# Nanobody edits against a Mycolicibacterium DUF732 domain-containing protein

Target, a DUF732 domain-containing protein from Mycolicibacterium: MFDRRRVVSKIGVTLGAIALGTAASLAQAAPAAADNEQFLHGLEERYAFMTPQQLLAAGHKACAVVNTGVPAADASDVIDHQWGLSPSVAMDIVTSAITNLDC

Starting nanobody (both chains numbered sequentially): EVQLVESGGGVVQPGGSLRLSCAASGSIDSILLMAWYRQAPGKQRELVALITSKGRIHSADSVKGRFTISRVNAKDTVYLQMNSLRPEDTALYYCYMYALVDGDSEDYWGQGTLVTVSS

Predicted structure:
């Protein structure tokens, strides 16, 4: 009775399924969206010249660099150079990425 | 495809010197950061020294004053001059570059070059 894959497929889970699977699906999506929203909080207002997609891309690249053990200040030089930003904007992105994205 | 080729490792007595070099091959748009990491047996990999594309240099406290990182701008090459070597510097040393290739940035690692400081 616990073959979730088969049960979900066969019963069509659309209504009668105690939406537990549906809630779990939404919960799985929500953690990633919540991380992105927290990362963007304040940044997209202060740095409206960047789209949210551009900010997220820069944040994920900042994480890639920091996760190798590079200090935040040195990672901000990378982001500054790659994105053509001022040092303060680059550091804000790096700091928010460290705090809110899984790095 | 981008490859990092390290050289200069070897066996040296305490107090001696070695110079590690690393050259990138392949098509690279720009190198944003170059670094050396090391890993001793049973320990985690640690940053030894880095140099950014803006010229900022950072070295670990354990090697400050003894190791000097440098780059050659006309070549995609980074060096680590290692002076006053100690037994605790024995490790596998890895070249690292964070680089823009074909519009996307990625990290690249060398295979490692062994440095043994035997007393």

Nothing here was measured: all structures and outcomes are computational predictions.

## Step 1: S53G

In CDR2, S53 lay against target H81 and hydrogen-bonded to it. S53G was predicted to be beneficial and became the running best. Glycine only grazed H81, but neighbouring K54 gained packing there and a salt bridge to target D77, while binder R56 lost its bridge to D77. Removing the side chain may have let K54 settle closer.

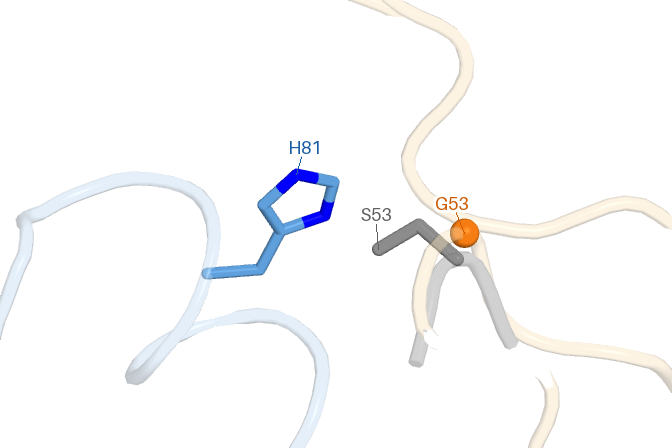
S53G beside target H81, with the old binder overlaid on the new pose (old side chain gray, new orange, target residues blue). Dashes in these pictures mark polar contacts in a single prediction; the text follows the consensus of the predictions, so the two can differ.

## Step 2: K54R

K54 of CDR2 touched target D77 and H81 and formed salt bridges with D77 and D80. With arginine, predicted affinity increased, and the edit was carried forward. R54 packed against all three residues, bridged only to D80 and added a hydrogen bond to its backbone. The broad guanidinium group probably suits this acidic helical surface.

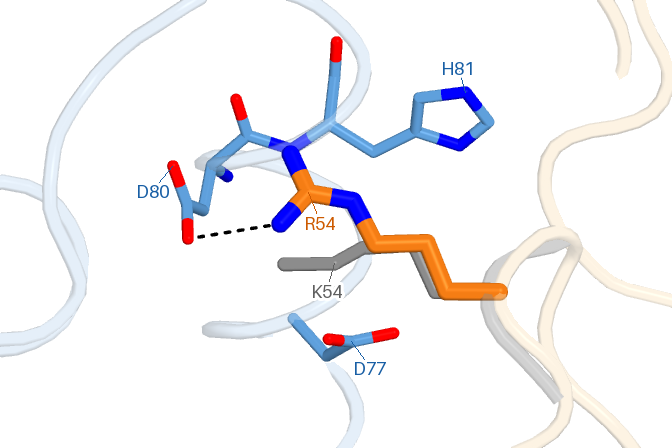
K54R with target D77, D80 and H81.

## Step 3: Y98E

The CDR3 residue Y98 rested on target V65 and V78. Y98E was predicted to be strongly deleterious. No reliable pose emerged, plausibly because a carboxylate cannot replace an aromatic ring against two valines.

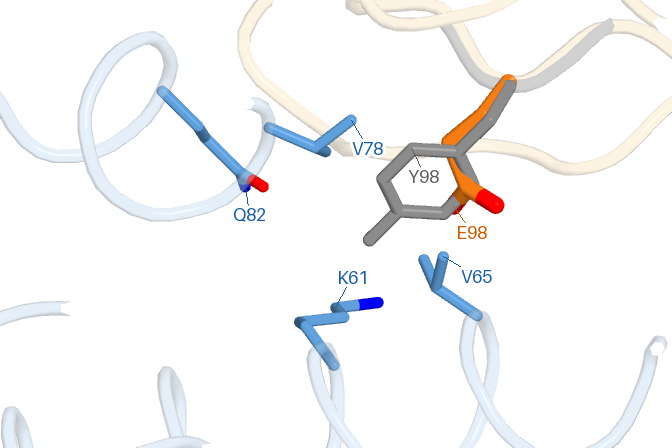
Y98E overlaid on the earlier design's pose, with target K61, V65, V78 and Q82.

## Step 4: S30D

S30, in CDR1, made only marginal contact with target H81. The edit was predicted to be neutral and was not kept. D30 hydrogen-bonded to H81, but binder L100 lost its packing on target Q82, so the changes may have cancelled.

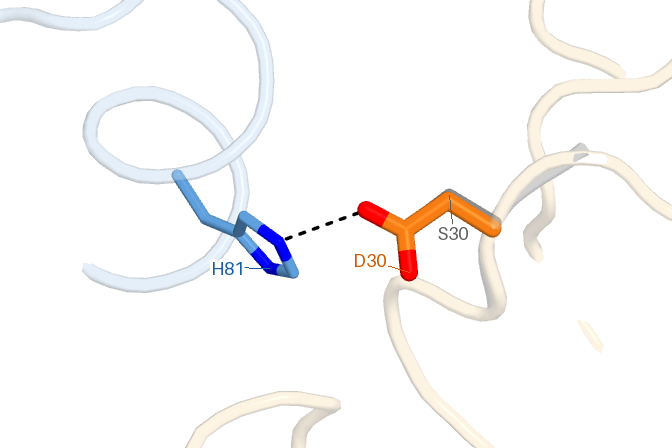
S30D next to target H81.

## Step 5: T52I

T52 of CDR2 contacted target D77 and hydrogen-bonded to it. The isoleucine variant ranked lower than the running best. It docked differently, with I52 against target V66, I98 and C103. Losing the hydroxyl likely removed a polar anchor for the original pose.

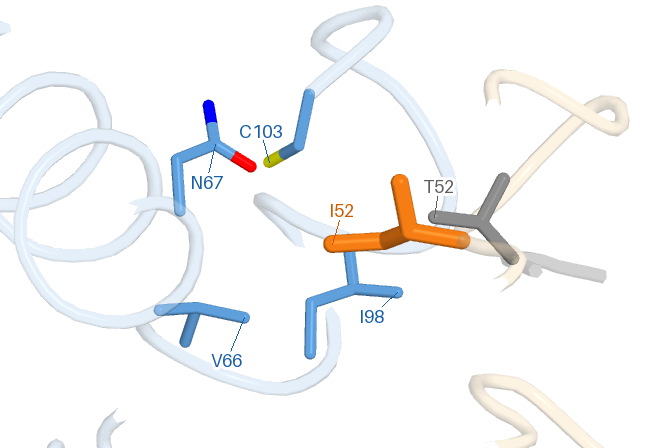
T52I with target V66, N67, I98 and C103, the old binder overlaid on the new pose.

## Step 6: D104L

In CDR3, D104 formed a salt bridge with target K61. Leucine here was predicted to weaken binding. L104 found no consistent partner, the pose shifted, and binder L32, L33 and L100 each lost a packing contact. The charge pair may have helped position the loop.

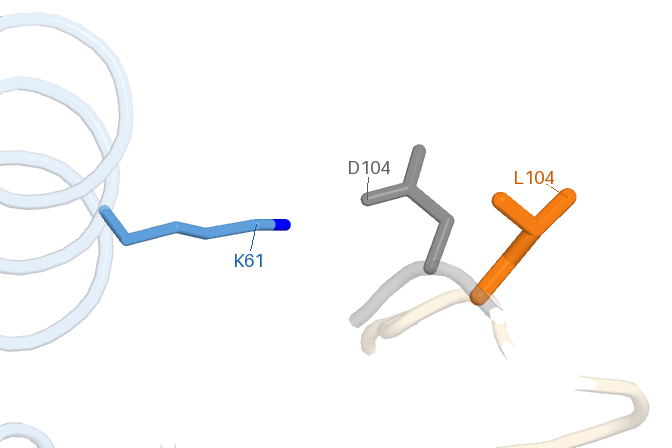
D104L and target K61.

## Step 7: L32I

L32 of CDR1 nestled against target V78, H81 and Q82. Predicted affinity decreased sharply with L32I. The nanobody adopted another pose, placing I32 on target T95 and I98. Isoleucine branches nearer the backbone, which suggests that hydrophobicity alone was insufficient at the original site.

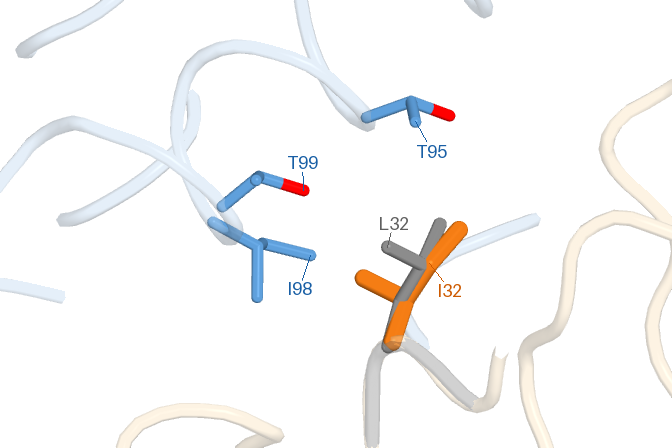
L32I with target T95, I98 and T99, the old binder overlaid on the new pose.

## Step 8: L32F

The same leucine, on target V78, H81 and Q82, was replaced by phenylalanine. This variant was predicted to bind much more weakly. F32 touched target T95 in an altered pose, perhaps because the ring did not fit the space leucine had filled.

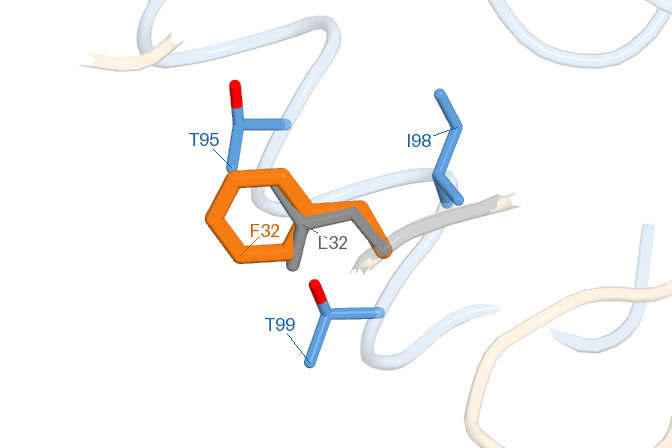
L32F with target T95, I98 and T99, the old binder overlaid on the new pose.

## Step 9: L50T

L50, in CDR2, lay across target V70 and D74. L50T was predicted to be deleterious. Threonine hydrogen-bonded to D74 but no longer packed on V70, and binder R54 lost its bond to the target D80 backbone. The new polar contact apparently did not make up for these losses.

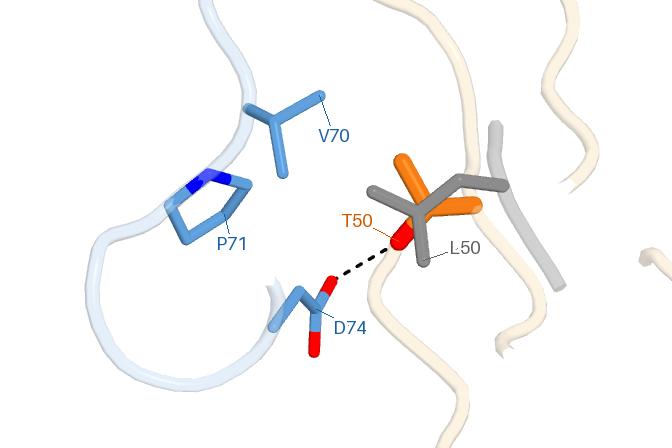
L50T with target V70, P71 and D74.

## Step 10: L50K

Lysine was substituted for L50, which covered target V70 and D74. The design ranked lower. Instead of pairing with D74, K50 hydrogen-bonded to target N67 and the C103 backbone in a different pose. A long, charged side chain probably could not reproduce leucine's fit.

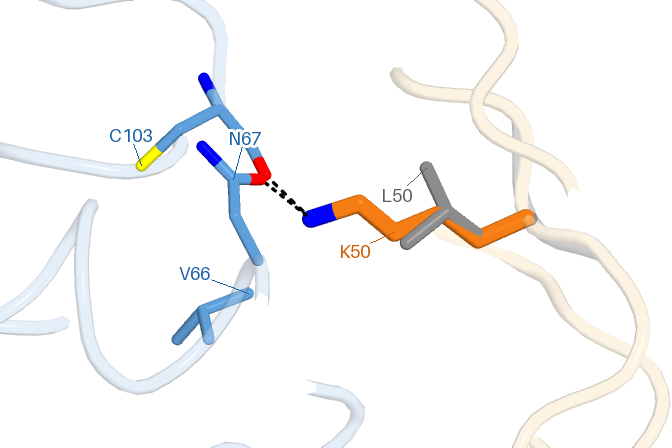
L50K with target V66, N67 and C103, the old binder overlaid on the new pose.

## Step 11: L32S

Serine replaced L32 and its contacts with target V78, H81 and Q82. A large decrease in affinity was predicted. The complex could not be placed with confidence. Together with the isoleucine and phenylalanine variants, this suggested a need for leucine's particular size and shape.

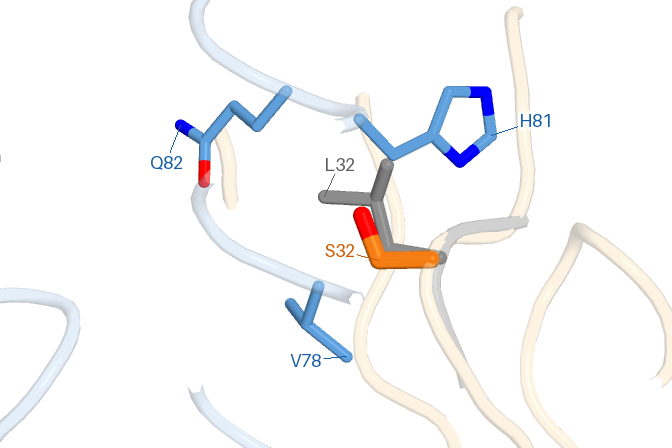
L32S overlaid on the earlier design's pose, with target V78, H81 and Q82.

## Step 12: L50R

L50, the partner of target V70 and D74, was changed to arginine. The edit was predicted to weaken binding. As with lysine, the nanobody moved, and R50 bonded to target N67 and the C103 backbone. The nearby acid evidently did not make this a good position for positive charge.

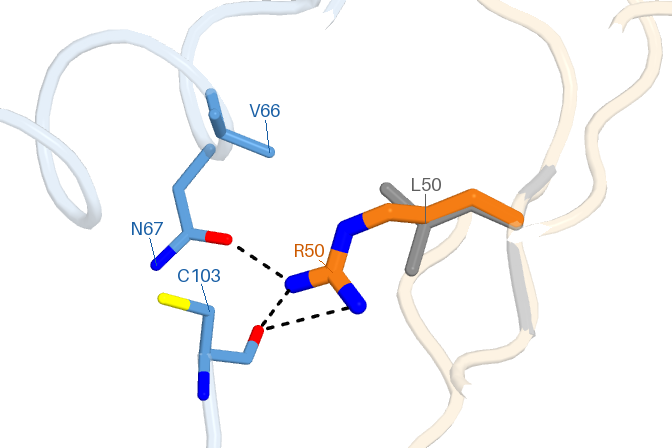
L50R with target V66, N67 and C103, the old binder overlaid on the new pose.

## Step 13: Y98P

Proline took the place of Y98, whose ring met target V65 and V78. The variant ranked far below the running best, and its pose was uncertain. Like glutamate, proline removed the aromatic packing, the likely common cause, and it may also have distorted CDR3.

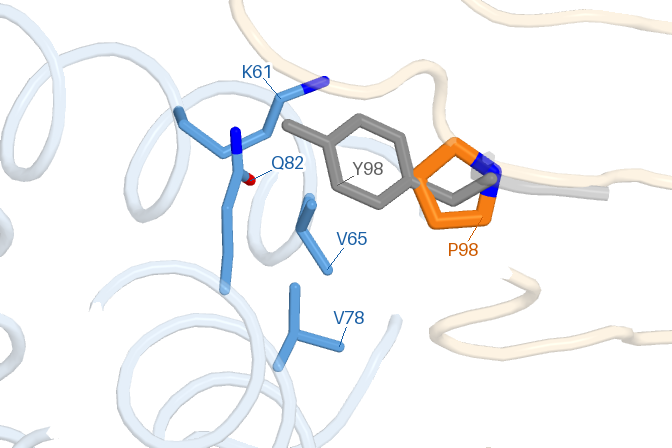
Y98P with target K61, V65, V78 and Q82.

## Step 14: R54S

R54 spanned target D77, D80 and H81, holding D80 through a salt bridge and a backbone hydrogen bond. Shortening it to serine was predicted to be strongly deleterious. S54 hydrogen-bonded to D77 and touched H81 but missed D80. Lysine and arginine had both reached that acid, so length and positive charge probably mattered.

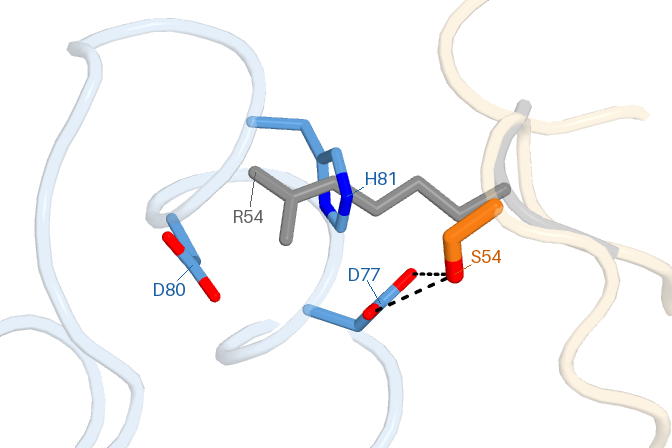
R54S with target D77, D80 and H81.

## Step 15: L50I

L50, resting on target V70 and D74, was exchanged for its isomer. L50I was predicted to bind much more weakly. Isoleucine kept both partners, although binder L100 lost contact with target Q82. The contacts did not explain so large an effect.

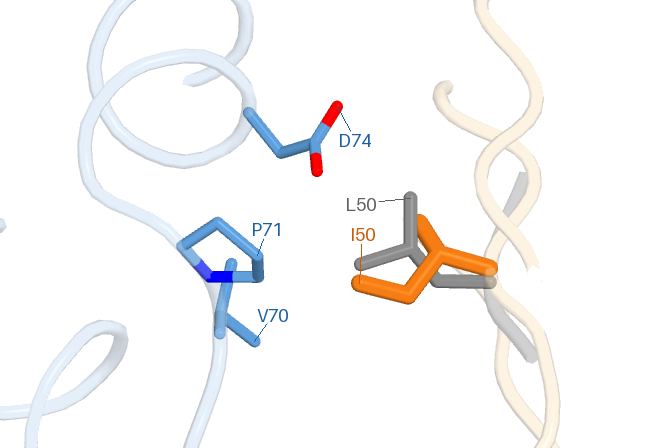
L50I with target V70, P71 and D74.

## Step 16: R56G

R56 of CDR2 formed a salt bridge with target D74 and leaned on D77. Predicted affinity decreased greatly with glycine. No dependable pose was found, consistent with the loss of an electrostatic anchor, though added loop flexibility may have contributed.

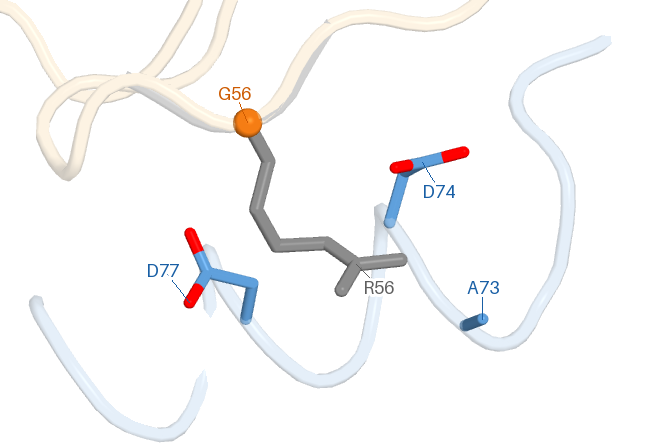
R56G overlaid on the earlier design's pose, with target A73, D74 and D77.

## Step 17: L100R

In CDR3, L100 lay against target Q82. L100R was predicted to strengthen binding and became the running best. R100 hydrogen-bonded to the Q82 backbone, binder L47 gained packing on target G69 and V70, and binder Y96 bonded to target K61. Binder L32, L33 and Y37 each lost a contact, so the gain may reflect both the new bond and a broader readjustment.

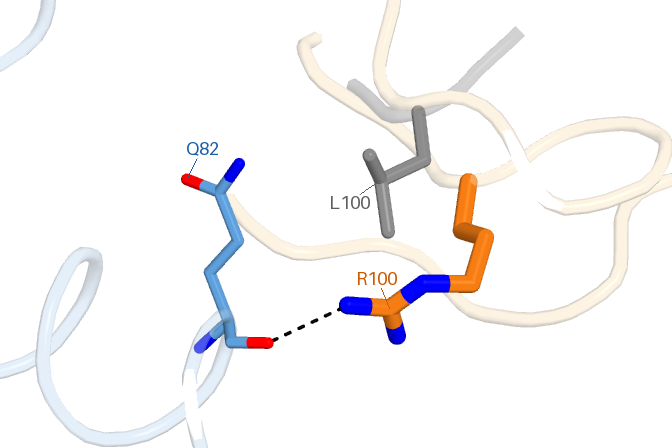
L100R beside target Q82.

## What the target wants from a binder

The best design overall combined S53G, K54R and L100R. It ranked far higher than the starting nanobody, and its interface was predicted with confidence.

Final sequence: EVQLVESGGGVVQPGGSLRLSCAASGSIDSILLMAWYRQAPGKQRELVALITGRGRIHSADSVKGRFTISRVNAKDTVYLQMNSLRPEDTALYYCYMYARVDGDSEDYWGQGTLVTVSS

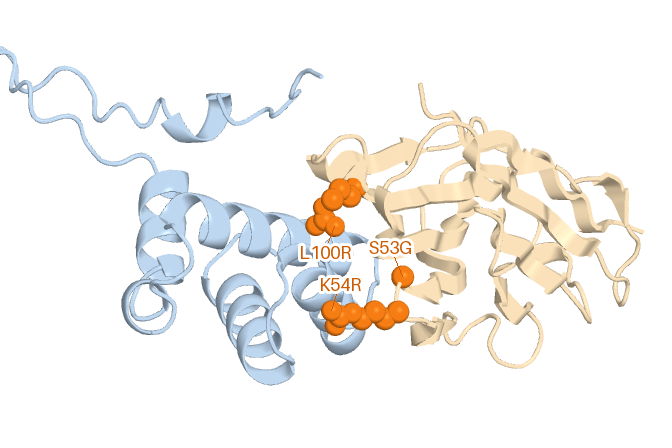
The final complex, with the target pale blue, the binder pale orange and side chains that differ from the start as orange spheres.

The predictions favor a CDR2 that complements the target's acidic helix: arginine at 54 for D80, arginine at 56 for D74, and the T52 hydroxyl for D77. Glycine was preferred to serine at binder position 53. In CDR3, they favor arginine at 100, donating a hydrogen bond to the target Q82 backbone. Aspartate was preferred to leucine at 104, although binder D107 supplied the salt bridge to target K61 in the final model.

The predicted packing relies on binder L32 against target H81 and Q82, L50 against V70 and D74, and Y98 against K61, V78 and Q82. Every replacement tried at these positions ranked lower, even isoleucine for leucine. The predictions therefore argue against reshaping these side chains, adding charge at 50 or 98, or truncating the CDR2 arginines. They also caution against counting on one new hydrogen bond, which brought no net gain at binder position 30 or 50.